Biochemist: The target is a mycobacterial IPT/TIG domain-containing protein, with this sequence: MANDAPDAPAPPPQPAPPAGPVITAVGGRVLITGAGFLPNHSVTVRITRAGDDIADYLTYTTDADGRLSATLPPTAVAETAQIAASDHRPDPHGDHGLLWSNTVTVADGA

The starting binder is a nanobody, numbered sequentially along its chain: QVQLVESGGGLVQVGGSLRLSCVVSGSDIGLHVLGWYRQAPGKRREMVADIFPDGSALYAGSVKGRFTISRDNAKKTSYLQMNNVKPEDTGVYYCRLNPGDGYWGQGTQVTVSS

Folding the sequences together gives this model.
Amino acid sequence: MANDAPDAPAPPPQPAPPAGPVITAVGGRVLITGAGFLPNHSVTVRITRAGDDIADYLTYTTDADGRLSATLPPTAVAETAQIAASDHRPDPHGDHGLLWSNTVTVADGA
Amino acid sequence: QVQLVESGGGLVQVGGSLRLSCVVSGSDIGLHVLGWYRQAPGKRREMVADIFPDGSALYAGSVKGRFTISRDNAKKTSYLQMNNVKPEDTGVYYCRLNPGDGYWGQGTQVTVSS
């Protein structure tokens, strides 16, 4: 562990993961879990699909630890969809000025 | 049965203002995302604005700073205030009640003229 001496100036941060909430598609394809949201707070799950300019939105509530557990209707993921979630905190660099989670892609049931 | 009825469309001069209203009957709206969408001749229907249950809103880039979406949950009503309108704002405006596939109104025509 001597290649980069510990006393060297700290490198700039690596491309960091987003500094906001994180979601994951779990197991099959209809369960989205997440963390890093405001606790006991409304969260909007945004679903977008290729070739469809209109997003669908679903509303869920986080638990006391800021965790999301969202079961999506099967019709929402009947085709490949991109999923992101927001508790509506402002972010001037975020899509439409809001803080969004990472995006997960859920492929159709293949 | 859920019904959405838009009103307030019409003719407006470039640079003018217009306010659209959407009254929802047959459903509570308190946990729903309410939206305004538009379709110009020869184009696909596009999002104009969405307002979340907590009052936070999204806007299309082309309308941000000029349009304001709002909601009055007690009156089951969504509003779209259109200021400084441009010719490209011409189209049929639809309100939408989400979640899921959502419900749509019949549409109200907005025509921007010079």

Structural biologist: All the structures and binding effects here are computed estimates, which only experiments could confirm.

Biochemist: The first step makes two substitutions in the binder's CDR2, Asp50→Glu and Phe52→Arg. Do they improve predicted binding?

Structural biologist: No, they predict a large regression, with no reliable bound structure. In the parent sequence, Asp50 hydrogen-bonds to the target's Tyr57, and Phe52 rests against its Thr44, Tyr57, His88 and Leu98. A charged arginine may suit that largely aromatic and aliphatic patch poorly, but either substitution could be responsible.

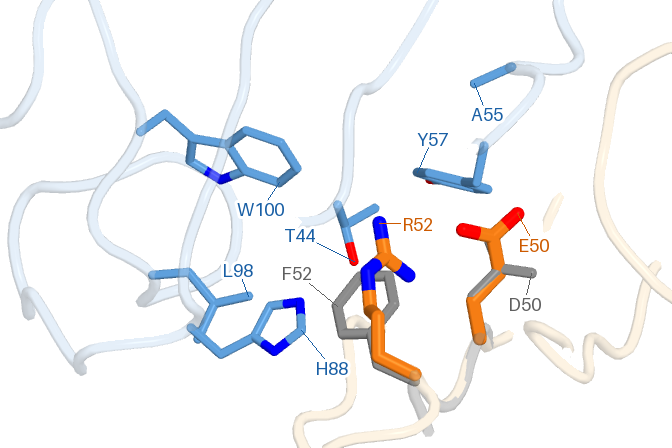
Phe52→Arg and Asp50→Glu are laid onto the earlier design's pose near target Thr44, Tyr57, His88 and Leu98, with old side chains gray, new ones orange and target residues blue. Each close-up shows one of several predicted models, with close polar atoms joined by dashes; only those that persist from model to model count as bonds in the text.

Biochemist: Would Asp50→Tyr with Phe52→Ile be expected to bind more weakly or more strongly?

Structural biologist: Much more weakly, most likely, and the complex cannot be modelled with confidence. Tyrosine adds bulk beside the target's Tyr57, while isoleucine replaces a flat ring with a shorter, branched group. Either could spoil the fit.

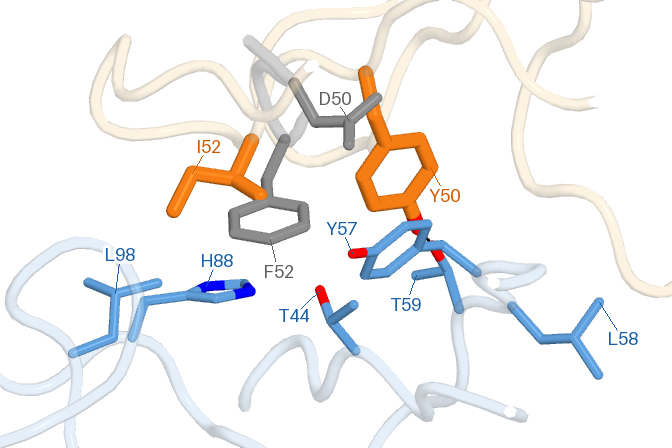
Phe52→Ile and Asp50→Tyr are shown with target Thr44, Tyr57, His88 and Leu98.

Biochemist: What happens to predicted binding with Phe52→Met and Tyr59→Gln, both in CDR2?

Structural biologist: It likely stays put. Methionine keeps the contacts with the target's Thr44 and His88, though not Tyr57 or Leu98, so a flexible hydrophobic chain seems a workable substitute. Binder residue 59 hydrogen-bonds to the target's His96 through its backbone, which glutamine does too.

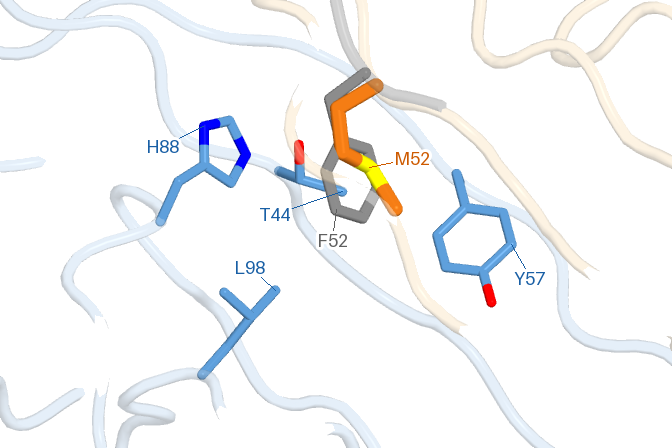
Phe52→Met is shown with target Thr44, Tyr57, His88 and Leu98.

Biochemist: Compared with the parent sequence, do Leu31→Val and Val33→Leu in CDR1 improve binding in the model?

Structural biologist: No, it declines sharply, and no dependable pose emerges. Leu31 only grazes the target's Thr59, whereas Val33 sits against its Tyr57. A longer leucine might crowd that ring, although the two substitutions cannot be separated.

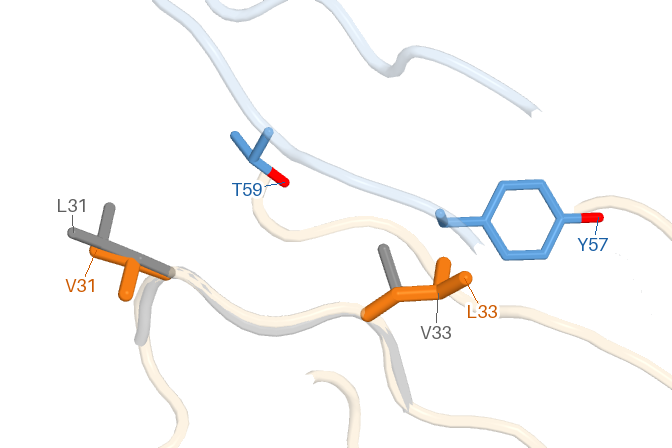
Leu31→Val and Val33→Leu are laid onto the earlier design's pose beside target Tyr57 and Thr59.

Biochemist: Is Gly100→Glu, in CDR3, a predicted improvement?

Structural biologist: No, it is neither better nor worse. The glycine lightly brushes the target's Asp56, Tyr57 and Leu58. Glutamate reaches the target's Pro73 instead, and the binder's Asn98 settles against Asp56, but these contacts bring no apparent net gain.

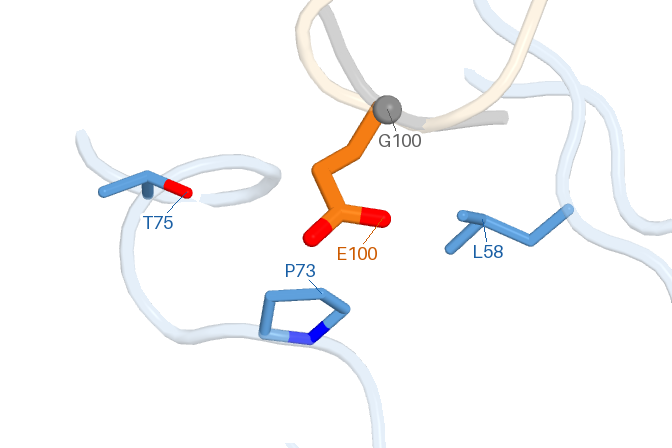
Gly100→Glu is shown with target Leu58, Pro73 and Thr75.

Biochemist: Would Phe52→Ile with Tyr59→Arg weaken or strengthen the modelled binding?

Structural biologist: Most likely weaken it greatly, leaving no trustworthy complex. Isoleucine may cover the patch around the target's His88 less well than phenylalanine, and arginine brings a charge near its His96. Their separate effects are unknown.

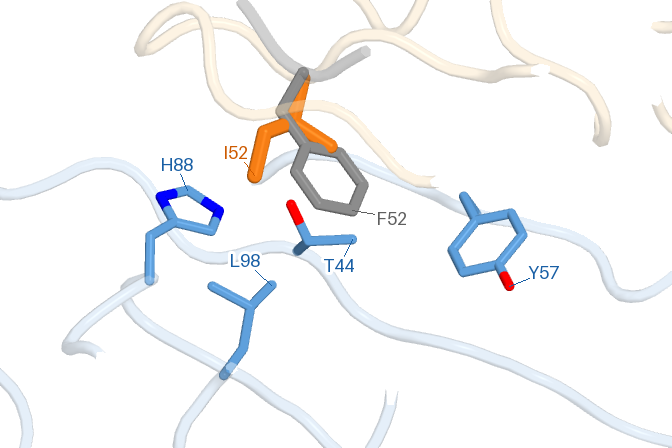
Phe52→Ile is shown with target Thr44, Tyr57, His88 and Leu98.

Biochemist: What do the predictions make of Val33→Ala with Phe52→Pro?

Structural biologist: Binding likely drops a long way, and the binder's placement becomes uncertain. Both original side chains lean on the target's Tyr57, and both replacements are smaller, so that ring may lose much of its cover.

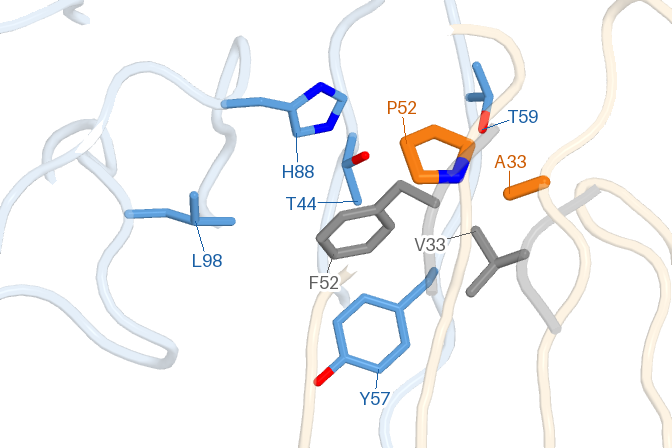
Phe52→Pro and Val33→Ala are shown with target Thr44, Tyr57, His88 and Leu98.

Biochemist: Does Pro53→Val, in CDR2, improve on the parent sequence?

Structural biologist: Yes, predicted binding improves greatly, and this becomes the parent sequence. Proline hardly reaches the target's Thr59, whereas valine packs against it. Its branched side chain plausibly suits the threonine's methyl group, and removing proline may also relax the loop. The binder's Asp50 loses its hydrogen bond to the target's Tyr57, so that bond appears dispensable.

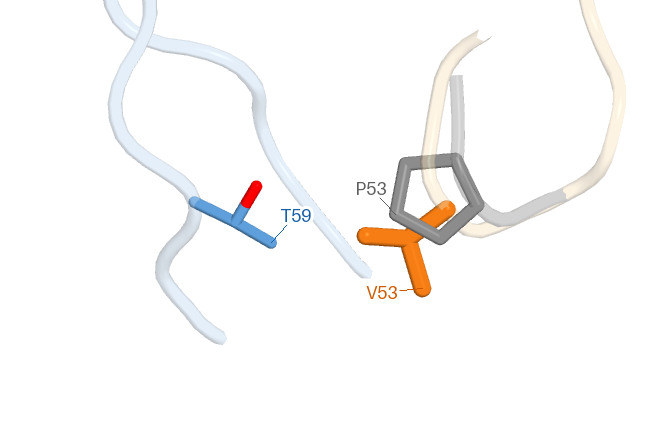
Pro53→Val is shown with target Thr59.

Biochemist: Do Val53→Ile and Tyr59→Ile represent a predicted improvement on that?

Structural biologist: No, a regression. Ile53 keeps the contact with the target's Thr59 and adds its Ser42, but the binder's Ile59 loses the backbone hydrogen bond to the target's His96 and scarcely meets it. That loss may outweigh the extra packing, though neither substitution is isolated.

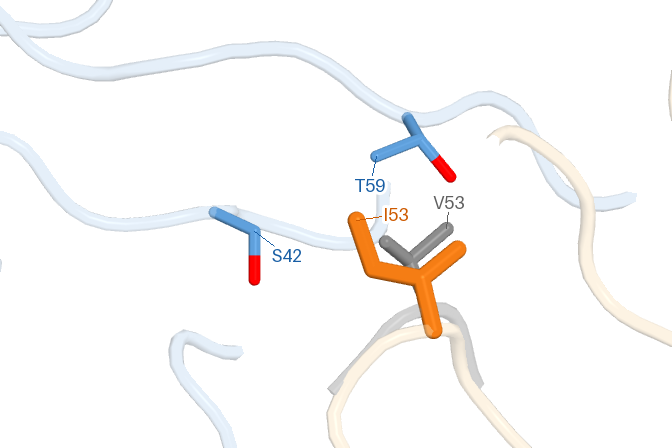
Val53→Ile is shown with target Ser42 and Thr59.

Biochemist: Would Asp50→Asn, together with Arg96→Gly in CDR3, be expected to bind more weakly or more strongly?

Structural biologist: Far more weakly, most likely. Asn50 still lies against the target's Tyr57. Arg96, however, forms a salt bridge with the target's Asp56 and a hydrogen bond to its Ala55 backbone, and glycine makes no lasting contact. The binder's Asp101 also ends up near Asp56, like charge facing like. The binder's Arg44 gains packing on the target's Asp53, but I suspect the missing Arg96 matters more.

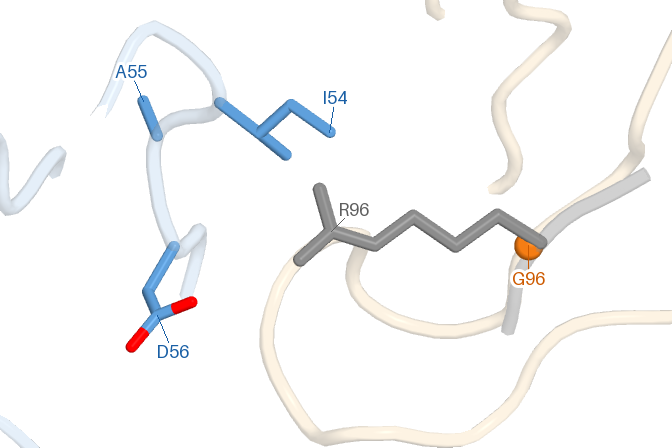
Arg96→Gly is shown with target Ile54, Ala55 and Asp56.

Biochemist: What happens with Asp50→Lys alone?

Structural biologist: Predicted binding falls steeply. Lysine still touches the target's Tyr57, and the binder's Ser56 gains a hydrogen bond to its His88. But the binder's Arg96 loses its bonds to Ala55 and Asp56, and its Arg45 leaves the target's Ile54. The new positive charge may displace Arg96, harming the interface indirectly.

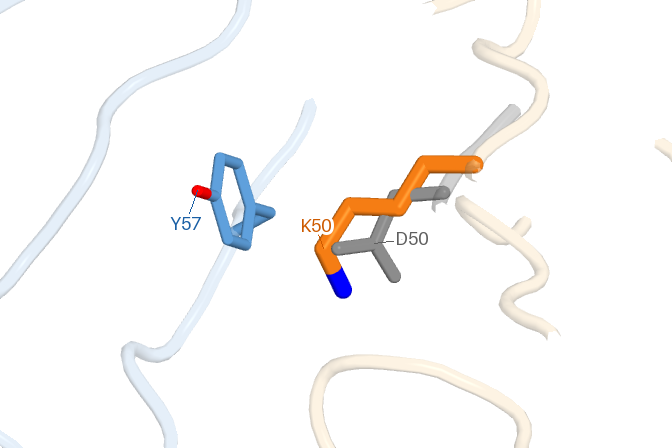
Asp50→Lys is shown with target Tyr57.

Biochemist: Against the parent sequence, does Phe52→Pro by itself improve modelled binding?

Structural biologist: No, it declines severely, without a convincing bound arrangement. Here the substitution at 52 is enough to do the damage. Proline probably cannot span the target's Thr44, Tyr57, His88 and Leu98 as phenylalanine does, and it may distort the CDR2 backbone.

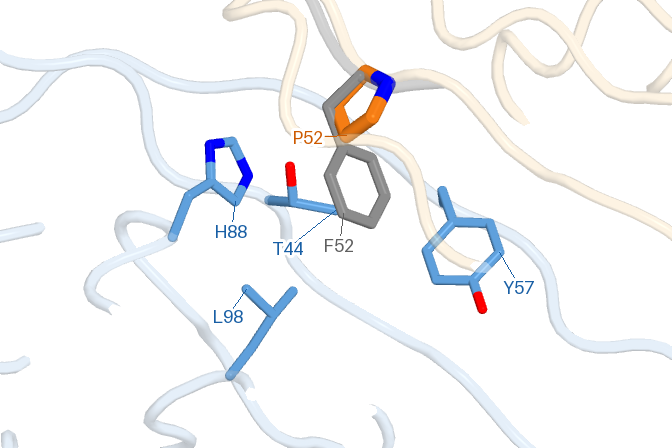
Phe52→Pro is laid onto the earlier design's pose beside target Thr44, Tyr57, His88 and Leu98.

Biochemist: Are Asn98→Arg and Pro99→Glu, in CDR3, a predicted improvement?

Structural biologist: No, a major regression, with no reliable pose. Asn98 nestles against the target's Asp56 and Tyr57 and hydrogen-bonds to the Tyr57 backbone, while Pro99 only skims Tyr57 and Leu58. Arginine may be too long for the asparagine's place, even beside an acid, but glutamate could contribute too.

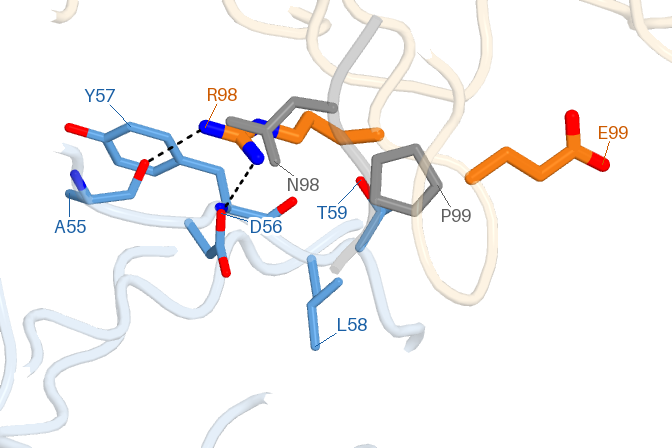
Asn98→Arg and Pro99→Glu are shown with target Ala55 through Thr59.

Biochemist: Would Leu31→Ile, in CDR1, make the computed binding weaker or stronger?

Structural biologist: Probably neither; it is roughly equal. Both side chains make only glancing contact with the target's Thr59, so exchanging these isomers changes little.

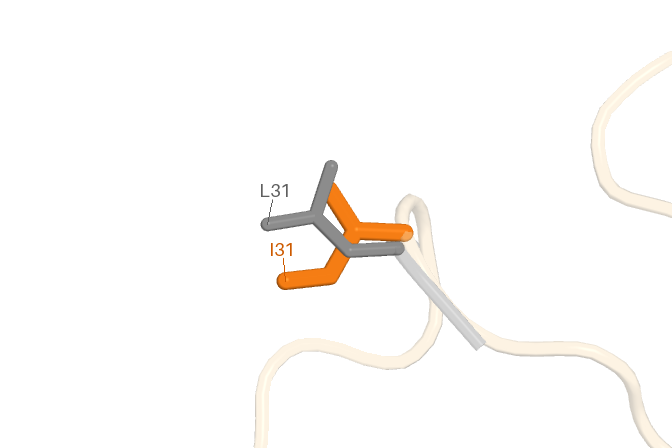
Leu31→Ile is shown, with no target residue close enough to be drawn.

Biochemist: What happens to binding with Pro99→Asp and Asp101→Val in CDR3?

Structural biologist: It likely goes up in the model, and both substitutions join the parent sequence. Each makes only light contact: Asp99 with the target's Tyr57 and Leu58, as before, and Val101 with its Thr75 and now Asp56. The gains appear in their neighbors, as the binder's Asn98 hydrogen-bonds to Asp56 and its Gly100 forms a backbone-to-backbone hydrogen bond with Tyr57. Losing proline may let the loop settle, and losing Asp101 may ease repulsion from Asp56, but neither can take the credit alone.

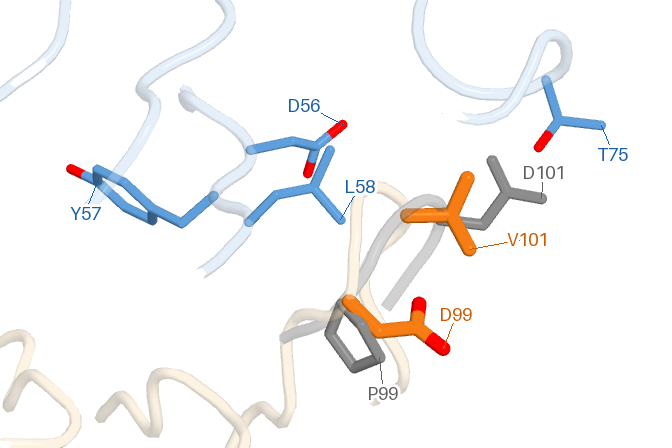
Pro99→Asp and Asp101→Val are shown with target Asp56, Tyr57, Leu58 and Thr75.

Biochemist: Compared with this parent sequence, do Arg96→Pro and Val101→Asn improve predicted binding?

Structural biologist: No, it declines drastically, and the bound structure is uncertain. Proline can reproduce neither the salt bridge to the target's Asp56 nor the side-chain hydrogen bond to its Ala55 backbone. Val101 is peripheral, so losing arginine is the likelier cause.

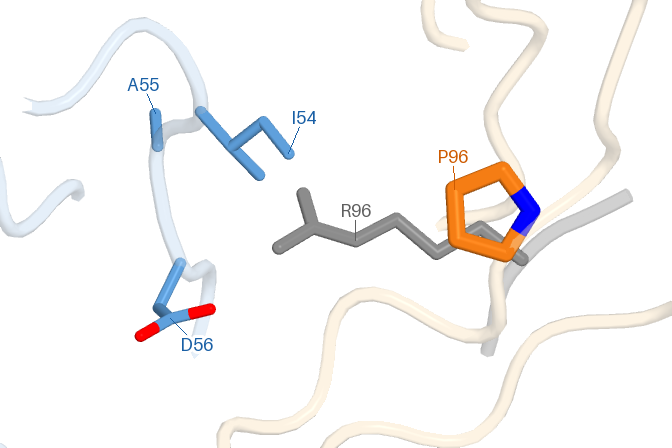
Arg96→Pro is shown with target Ile54, Ala55 and Asp56.

Biochemist: Does Val33→Arg, in CDR1, represent an improvement?

Structural biologist: No, a large predicted regression, with no credible complex. Valine fits against the target's Tyr57, where a long, charged side chain probably has too little room. The earlier leucine and alanine variants are consistent with a narrow size preference, though each carries a second substitution.

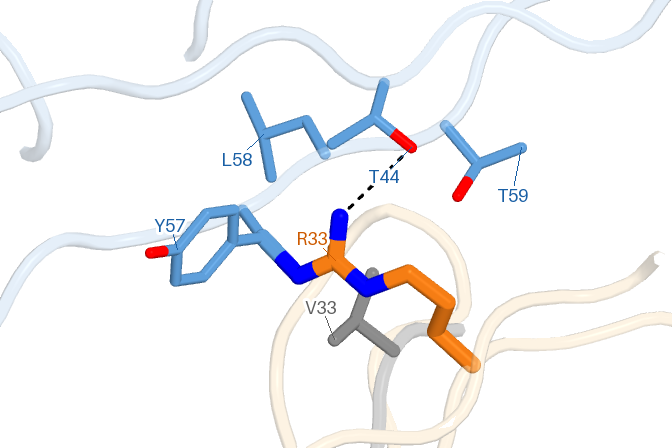
Val33→Arg is shown with target Thr44, Tyr57, Leu58 and Thr59.

Biochemist: Would Phe52→Ile with Ser56→Asn, in CDR2, be expected to bind more weakly or more strongly?

Structural biologist: More weakly, most likely. Of phenylalanine's target partners, isoleucine retains only His88. Ser56 packs on that histidine, whereas asparagine merely brushes it and Leu98. The binder's Asn98 trades its hydrogen bond to the target's Asp56 for one to the Ala55 backbone, and its Leu31 gains a backbone hydrogen bond to the target's Thr59. Thinner packing plausibly explains the decline, and every variant with Ile52 fares worse, though none isolates it.

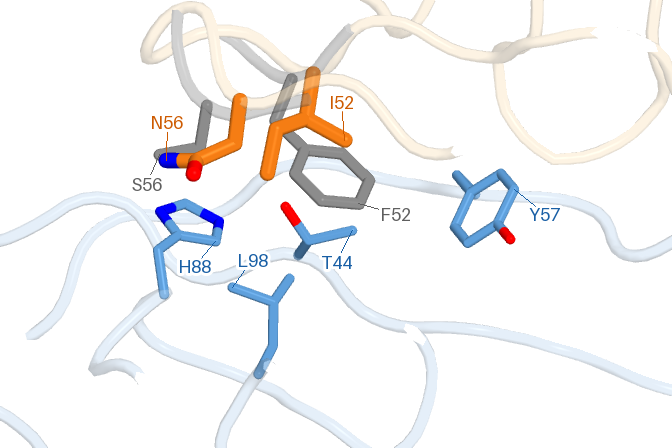
Phe52→Ile and Ser56→Asn are shown with target Thr44, Tyr57, His88 and Leu98.

Biochemist: What happens to binding with Ser56→Thr?

Structural biologist: It is predicted to go up, and the substitution is kept. Threonine preserves serine's contact with the target's His88 and also reaches its Leu98, which the binder's Phe52 gives up. The added methyl group probably suits that leucine while keeping the side chain compact.

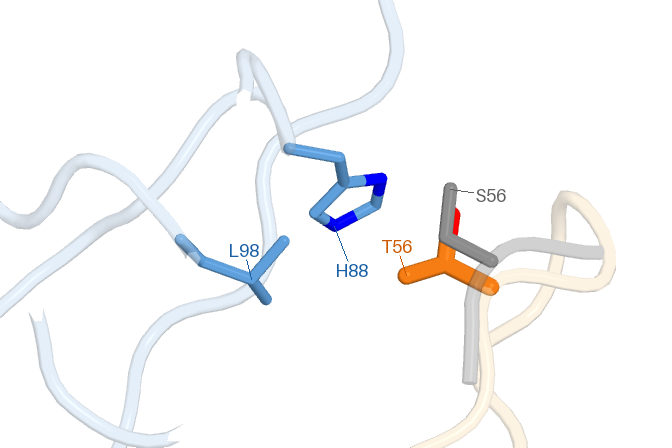
Ser56→Thr is shown with target His88 and Leu98.

Biochemist: Which design comes out best overall?

Structural biologist: The one carrying Pro53→Val, Ser56→Thr, Pro99→Asp and Asp101→Val. It is predicted to bind far better than the starting nanobody, with a confidently modelled interface. Its sequence is: QVQLVESGGGLVQVGGSLRLSCVVSGSDIGLHVLGWYRQAPGKRREMVADIFVDGTALYAGSVKGRFTISRDNAKKTSYLQMNNVKPEDTGVYYCRLNDGVGYWGQGTQVTVSS

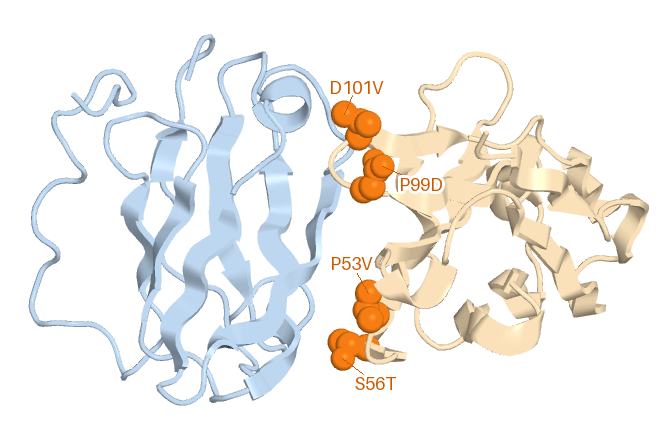
The whole final complex is shown with the target pale blue, the binder pale orange and the side chains that differ from the start as orange spheres.

Biochemist: So what does this target want from a binder?

Structural biologist: The predictions favor close-fitting hydrophobic groups around the target's Tyr57 and His88. That means a compact valine at binder position 33 and a broad ring at 52, where phenylalanine also meets the target's Thr44 and Trp100; methionine seems tolerable. Small branched side chains suit binder position 53, against the target's Thr59, and position 56, against its His88 and Leu98. The binder's Asp54 hydrogen-bonds to His88, its Leu58 covers the target's His96 and Leu98, and its framework Tyr37 and Trp104 pack on Ile54, though no step varies those residues.

Along the target's Ala55 to Tyr57, the predictions favor polar partners: the binder's Arg96 for the salt bridge to Asp56, Asn98 for hydrogen bonds to Asp56 and the Tyr57 backbone, and Gly100 for backbone pairing, with Asp99 and Val101 helping as a pair. They argue against arginine at 33, lysine at 50, proline and probably isoleucine at 52, and replacing Arg96. Extra contacts seem worth little when they come at the cost of these central ones.